How can a nanobody hold on to a protein surface where charged, polar and hydrophobic groups lie side by side? Covering hydrophobic groups is generally favorable, but polar groups that lose their water need new partners. The target here, shikimate kinase from Pseudomonadota, poses this problem across a patch of helices, strands and loops.

Target sequence: MTAKNIIIVGITGVGKTTIGKVLSEKLDKQFIDLDKYIEVSCGVDIPTIFELEGEQGFRDRESLALKQVISQNDNYVLSLGGGCVIRAENRQIITRSNNLVLQLIADLKVIVERLVKSPNKRPLLANQDIQQKIENLFNERKEFYDAVSDLTVNTTNLKPAQVVSKVEQYL

Starting nanobody: EVQLVESGGGLVQAGESLRLSCAASGSISVIYLMGWYRQPPGKQREGVAAIPWLINSNYAESVKGRFAISKANAKNTVYLQMNSLRPEDTAVYYCKVVIYDGDYWGQGTQVTVSS

Here is the predicted structure of the unmutated complex.
């Protein structure tokens, strides 16, 4: 049976939002950005959530938001924050049979370039060597990305439309 | 395109109740937030209650215990039950809906609470 929902995972800076928007438009699905959903529902940005409640507080909000979005919607492309896969309860929700889980990866240099240009700051990357931090985060999380993924696409040398074409072929 | 239709406003005496409703229609994508804001006479618009609201109470401090927000998912409708109304609750009440690509506001409904 063709998956009704697509969930995009991968380290921050890999292009989940850009690919997710293009994919949702091509497939006539609703686009959801879980990080934006969290910020809108909390009334503050993610750095402020980390400041007020710490990382564990943010992870609690993230798990709640994931449950809400999935229970209230269908026929979507859902972009997850890079750390959403850390919790086993989130992985169980992500890997339900109605979902195609798409992992995006890219060469470290490309990810760093995207993050340096981004107007949005991520709390775990602030005021640190971005390249080393991203590599460490990916290494810590790689097994979780791999465990949930049905399809992995390396976006390093691909335009968004080419990534979308690969996903369409798999469907 | 989301269109919002608000209803339930009116003139009531202090201590009475009103129930506002706001129905969202049109091309309804994923709704990130539905909520109520109000603009008292001569003041700026302020938040009253929203769903979901993850960090803090779903309510402004001035309405806690008196107002209750609820949602009927099947109808894309949010309600505001306003009990024990006070003259300071007099305002134009606006429904707000947030989706990925923008915020949408209702036209507003007047609530007037006389002493």
């Amino acid at each position: 049976m063709t998956a009704k929902n697509i969930i995009i995972v991968g380290i921050t800076g890999v292009g989940k939002t850009t690919i997710g928007k293009v994919l949702s438009e091509k497939l006539d699905k609703q686009f959801i950005d879980l990080d934006k959903y969290i910020e809108v529902s909390c009334g503050v940005d993610i750095p402020t959530i980390f400041e007020l409640e710490g990382e564990q507080g943010f992870r609690d909000r993230e798990s709640l938001a994931l449950k809400q979005v999935i229970s209230q919607n269908d026929n979507y492309v859902l972009s997850l924050g890079g750390g959403c896969v850390i919790r086993a309860e989130n992985r169980q929700i992500i890997t339900r049979s109605n979902n195609l889980v798409l992992q995006l990866i890219a060469d470290l240099k490309v990810i760093v370039e995207r993050l340096v240009k981004s107007p949005n700051k991520r709390p775990l990357l602030a005021n640190q060597d971005i390249q080393q931090k991203i590599e460490n985060l990916f290494n810590e999380r790689k097994e979780f990305y791999d465990a949930v993924s049905d399809l992995t696409v390396n976006t390093t040398n691909l335009k968004p439309a080419q990534v979308v074409s690969k996903v369409e072929q798999y469907l | 395109e989301v269109q919002l239709v608000e209803s339930g406003g009116g003139l009531v005496q202090a201590g009475e109740s009103l129930r506002l409703s706001c129905a969202a229609s049109g091309s309804i994508s994923v709704i990130y937030l539905m909520g109520w804001y109000r603009q008292p006479p001569g003041k700026q618009r302020e938040g009253v209650a929203a769903i979901p609201w993850l960090i803090n109470s779903n309510y402004a401090e001035s309405v806690k215990g008196r107002f209750a927000i609820s949602k009927a998912n099947a109808k894309n409708t949010v309600y505001l039950q306003m009990n024990s109304l006070r003259p300071e609750d007099t305002a134009v009440y606006y429904c707000k809906v947030v989706i990925y690509d923008g915020d949408y506001w209702g036209q507003g409904t007047q609530v007037t609470v006389s002493s």

All structures and binding effects described here come from computation rather than measurement. Numbering is sequential along each chain, not by an antibody scheme. Each round makes substitutions in the incumbent, the best binder so far, and is judged against it.

What happens when P52Q replaces a rigid proline in the binder's CDR2 loop with glutamine?

Predicted affinity decreases. Neither the starting design nor the variant can be placed reliably on the target, so contacts cannot explain why.

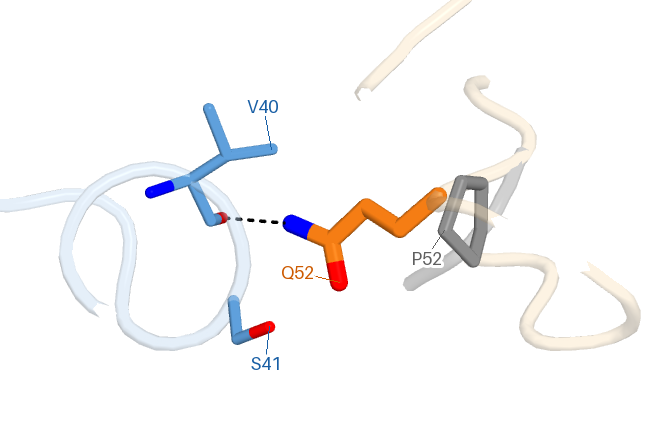
P52Q near target V40 and S41, with the old binder overlaid on the new pose, the old side chain gray, the new one orange and target residues blue. Dashes in these pictures mark polar contacts in a single prediction; the text counts only contacts that most of the models share.

How does the binder fare with Y32I, which exchanges a CDR1 tyrosine for a branched hydrocarbon?

The substitution is predicted to be harmful. It removes a ring and a hydroxyl, but with both poses uncertain, the loss cannot be traced to either.

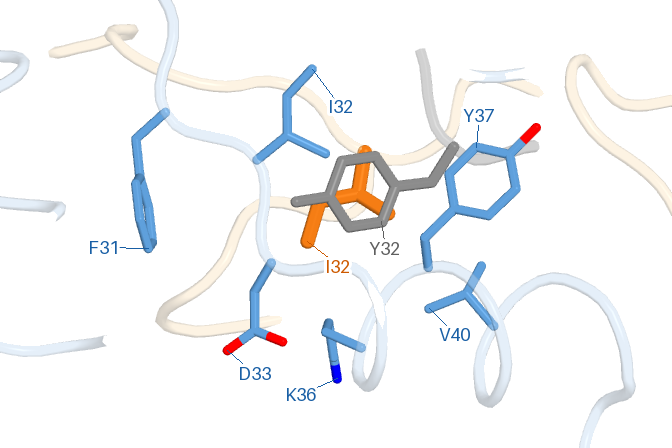
Y32I beside target F31, I32, D33, K36, Y37 and V40.

What does removing a CDR2 side chain through I55G do?

Predicted affinity decreases, again with no dependable pose to interpret. The starting design remains the incumbent.

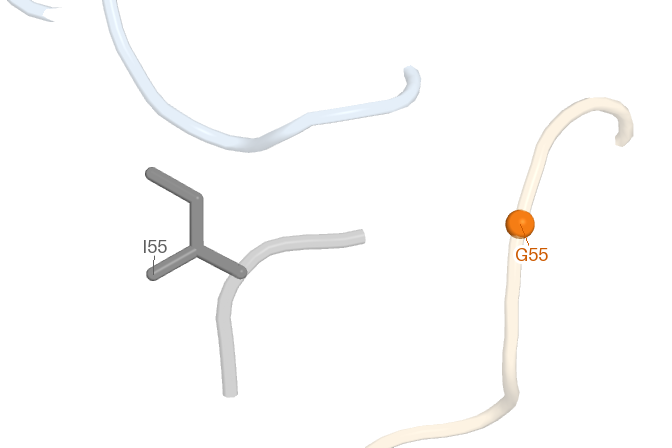
I55G, with the old binder overlaid on the new pose and no target residue near enough to draw.

What follows from combining V30F in CDR1 with L54F and I55M in CDR2?

Predicted affinity increases, and all three substitutions are carried forward. A defined pose emerges: binder F30 lies against target I32 and Y37, binder F54 against target Y37, Q68, V69 and Q72, and binder M55 against target S41. The new rings plausibly supply broad packing surfaces around Y37, although no single substitution can take the credit.

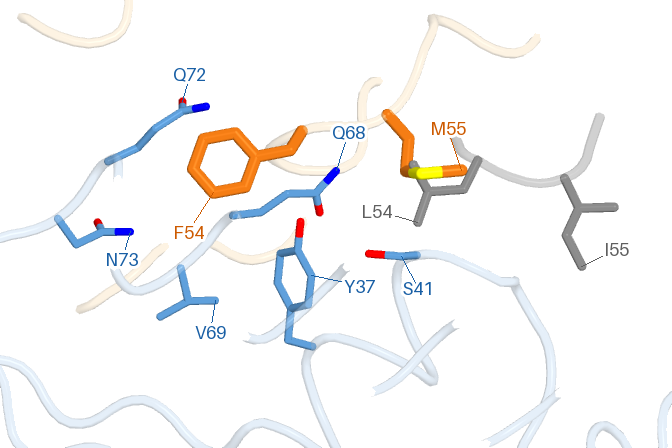
L54F and I55M with target Y37, S41, Q68, V69, Q72 and N73, the old binder overlaid on the new pose.

What is the effect of Y32Q, which puts a flexible amide in CDR1?

It is predicted to be severely damaging. The incumbent's Y32 hydrogen-bonds to the backbone of target D33 and rests against target K36, Y37 and V40. With glutamine, the binder has no reliable placement. An amide can form hydrogen bonds, but probably cannot reproduce tyrosine's reach and flat packing face.

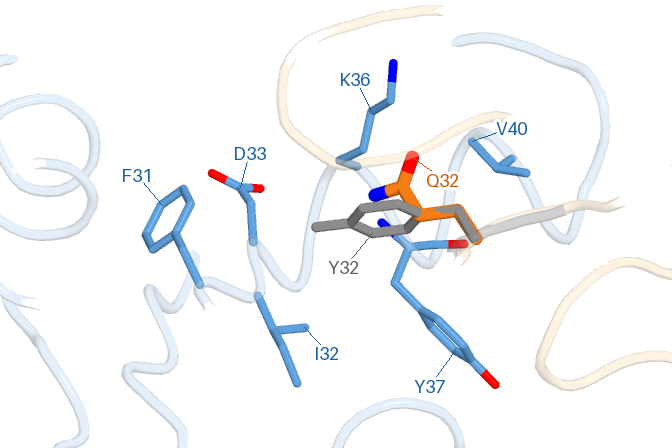
Y32Q overlaid on the incumbent's pose, with target F31, I32, D33, K36, Y37 and V40.

How does W53D, trading a bulky CDR2 ring for a small acid, affect the design?

This substitution is predicted to be helpful and joins the incumbent. Both side chains pack against target Y37, so the contacts alone do not explain the gain. A compact polar group may simply be easier to accommodate there.

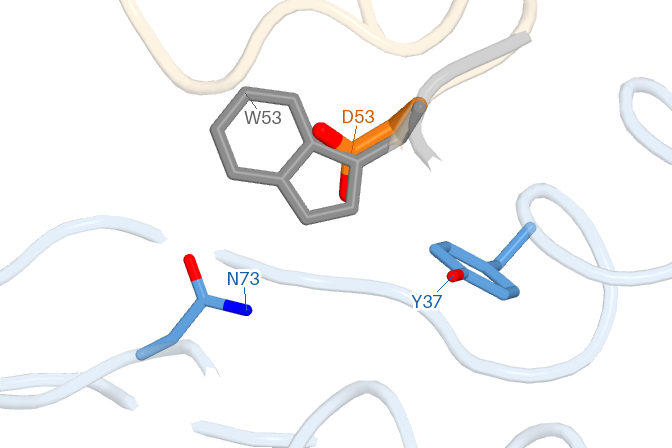
W53D with target Y37 and N73.

What happens when M55G removes the methionine side chain from CDR2?

Predicted affinity increases greatly, and G55 is kept. Methionine packs against target S41, whereas glycine only grazes it, but other binder residues gain contacts. D53 now hydrogen-bonds to target Y37, the F54 backbone hydrogen-bonds to target S41, and F30 reaches target Q30, although F54 leaves target Q72.

Glycine's small size and flexibility may let the loop settle closer. Since it is predicted to be harmful in the starting design, its benefit appears to depend on the substitutions acquired since.

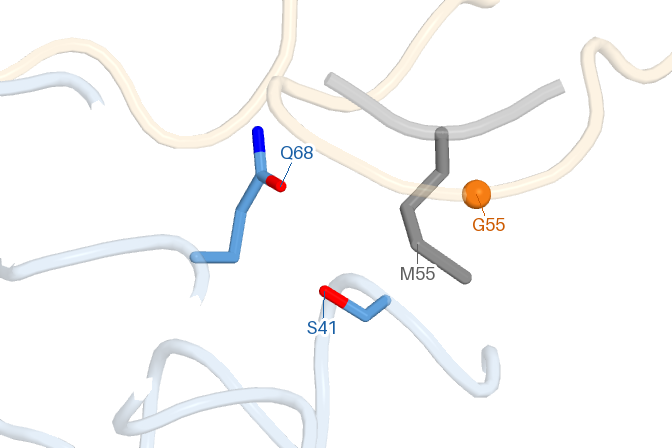
M55G with target S41 and Q68.

What comes of Y100S, which keeps a hydroxyl in CDR3 but removes the ring?

The change is predicted to be harmful. Binder Y100 spreads across target T17, K21, F31, D33 and K36, while serine merely brushes K21, F31 and K36. The salt bridge between binder D101 and target K21 also disappears. A new hydrogen bond from the backbone of binder I99 to target K36 apparently cannot compensate.

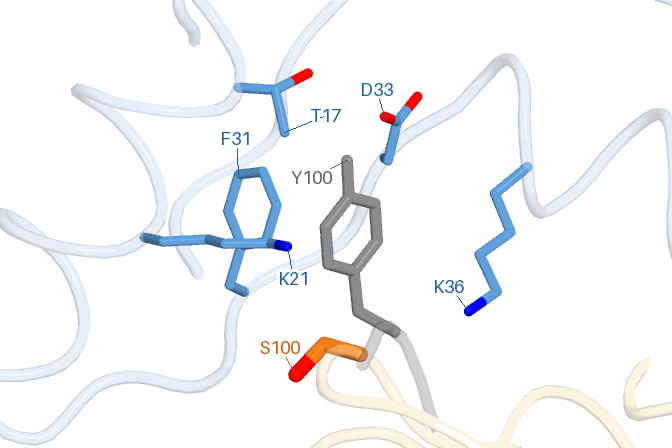
Y100S with target T17, K21, F31, D33 and K36.

How does the design respond to L33G in CDR1?

Predicted affinity decreases sharply. Leucine makes hydrophobic contact with target V40, which glycine scarcely reaches. Binder Y100 also loses target K36, and binder D101 loses its salt bridge, suggesting that L33 helps position CDR3 as well.

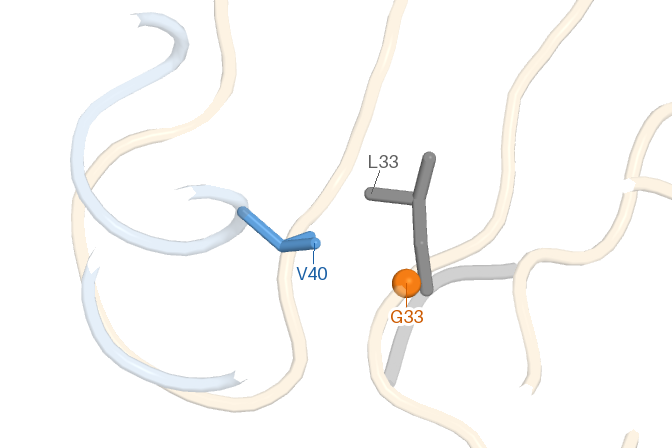
L33G with target V40.

What results when F30I, F54L and D101N alter all three CDR loops in one round?

Together they are predicted to be highly damaging, and the pose becomes uncertain. In the incumbent, F30 and F54 both meet target Y37, while D101 pairs with target K21. The substitutions remove both rings and the negative charge, but their separate costs are unknown.

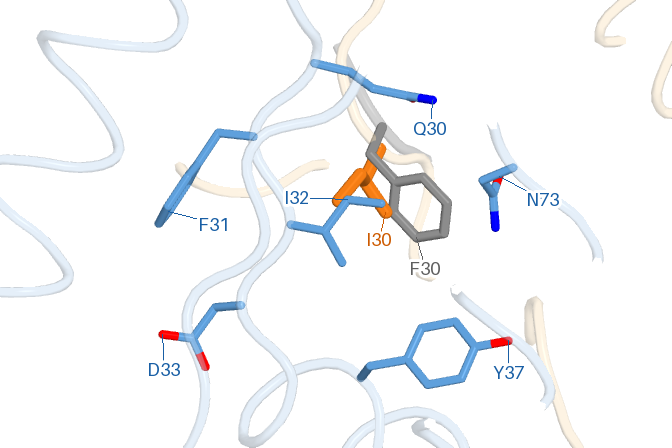
F30I overlaid on the incumbent's pose, with target Q30, F31, I32, D33, Y37 and N73.

What does introducing proline into CDR2 through F54P do?

A large decrease in predicted affinity follows. Proline still meets target Y37 but loses target Q68 and the backbone hydrogen bond to target S41, perhaps because it is shorter and constrains the loop. The pose shifts, separating binder F30 from target Q30 and binder L33 from target V40, and breaking binder D53's hydrogen bond. Binder Y100 gains a hydrogen bond to target K21, evidently too little to offset these losses.

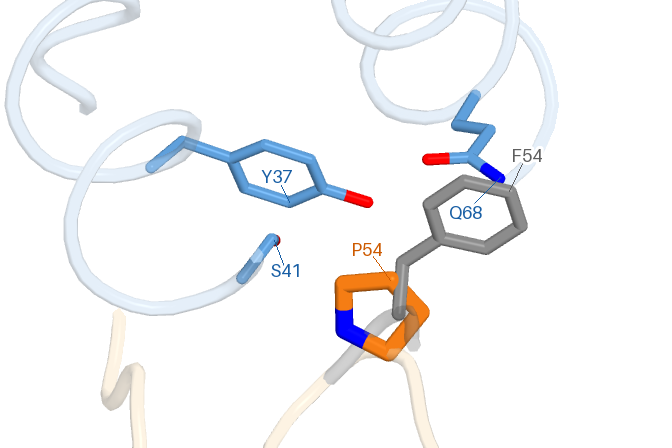
F54P with target Y37, S41 and Q68.

What about N58T, an exchange of small polar residues in CDR2?

It is predicted to be tolerated, with essentially no change, and the incumbent keeps N58. Neither residue touches the target consistently, which probably explains the indifference.

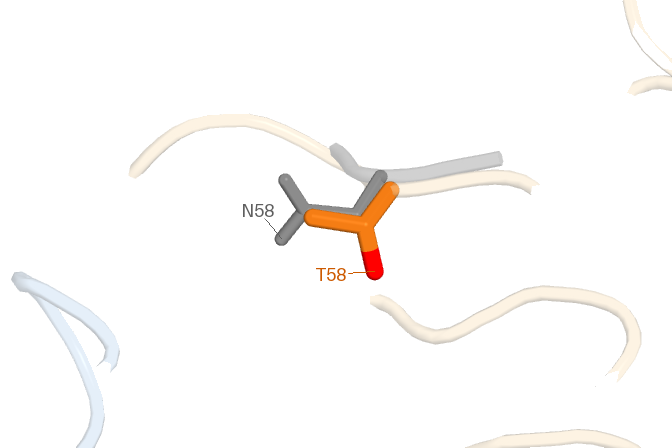
N58T, with no target residue near enough to draw.

How do F30T, F54D and Y100W perform together?

Predicted affinity decreases steeply, and no trustworthy pose remains. Polar groups replace the binder's rings around target Y37, while a larger ring replaces the tyrosine lying on target K21 and F31. Lost packing and crowding are both possible, but this round cannot distinguish them.

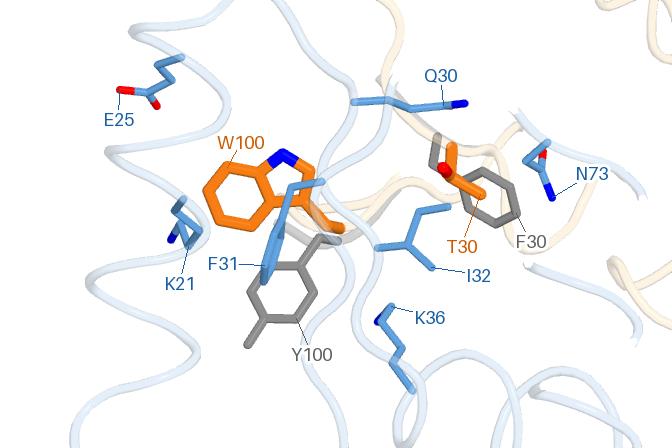
Y100W and F30T overlaid on the incumbent's pose, with target K21, E25, Q30, F31, I32, K36 and N73.

What happens when D53N turns the CDR2 acid into a similarly sized amide?

The substitution is predicted to be very harmful. Aspartate both packs against and hydrogen-bonds to target Y37, whereas asparagine makes only glancing contact. The charged carboxylate is probably the better acceptor for the tyrosine hydroxyl.

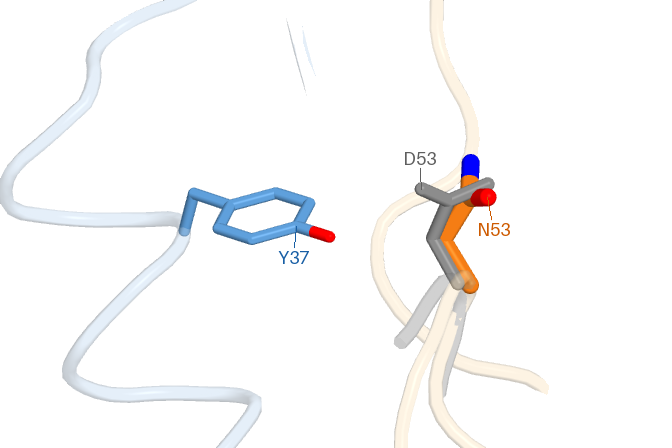
D53N with target Y37.

How does the binder fare when F54H swaps one aromatic ring for another?

Predicted affinity decreases greatly. Phenylalanine lies against target Y37 and Q68 with its backbone bonded to target S41, but the histidine variant cannot be placed with confidence. Histidine is smaller and more polar, suggesting that aromaticity alone is insufficient here.

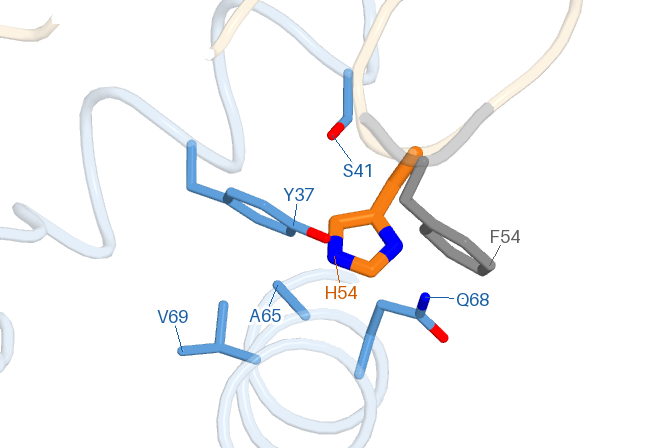
F54H overlaid on the incumbent's pose, with target Y37, S41, A65, Q68 and V69.

What is the combined effect of P52Y, F54H and D101W?

This set is predicted to be strongly damaging and leaves the pose unresolved. Binder P52 only skims target V40 and S41, and tyrosine might not fit there, while tryptophan cannot form D101's salt bridge to target K21. However, F54H alone causes a large predicted loss, so neither companion can be blamed with certainty.

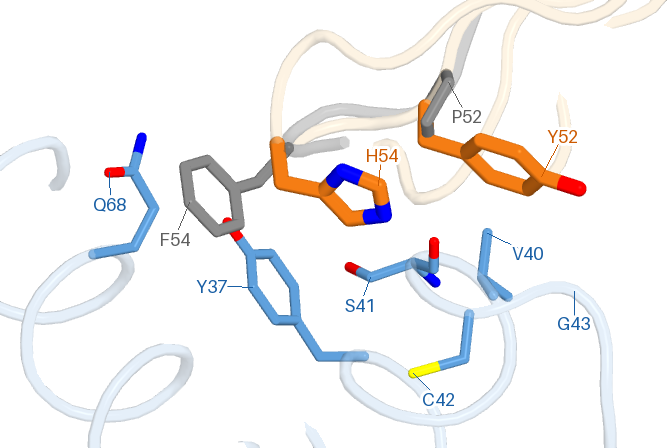
P52Y and F54H overlaid on the incumbent's pose, with target Y37, V40, S41, C42, G43 and Q68.

What follows when D53S places a short hydroxyl side chain in CDR2?

There is a steep decrease in predicted affinity. Serine loses aspartate's hydrogen bond and hardly contacts target Y37. As with asparagine, being small and polar seems not to be enough.

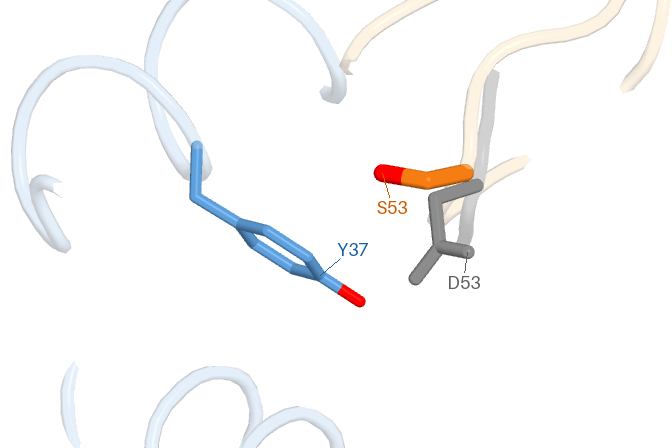
D53S with target Y37.

The best design overall is the incumbent established by M55G. Relative to the start it carries V30F, W53D, L54F and I55G, with far higher predicted affinity and a confidently modelled interface.

Its sequence: EVQLVESGGGLVQAGESLRLSCAASGSISFIYLMGWYRQPPGKQREGVAAIPDFGNSNYAESVKGRFAISKANAKNTVYLQMNSLRPEDTAVYYCKVVIYDGDYWGQGTQVTVSS

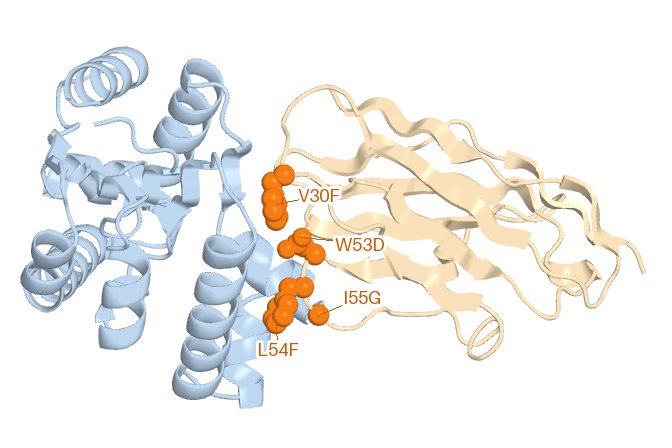
The final complex, with the target pale blue, the binder pale orange and side chains that differ from the start as orange spheres.

The predictions favor a binder that surrounds target Y37. Binder position 54 prefers a large nonpolar ring, position 32 a tyrosine that packs while hydrogen-bonding to the target D33 backbone, and position 53 a short carboxylate. Phenylalanine at binder position 30 joins this cluster, though its contribution is never isolated. With these residues present, glycine is favored at binder position 55.

Beyond the cluster, the predictions favor hydrophobic bulk at binder position 33 against target V40 and a tyrosine at binder position 100 across target K21, F31 and K36. An acid at binder position 101 complements target K21, although it too is never changed alone. They disfavor shrinking binder residues 32, 33 or 100, replacing D53 with a small neutral residue, and putting proline or histidine in place of F54.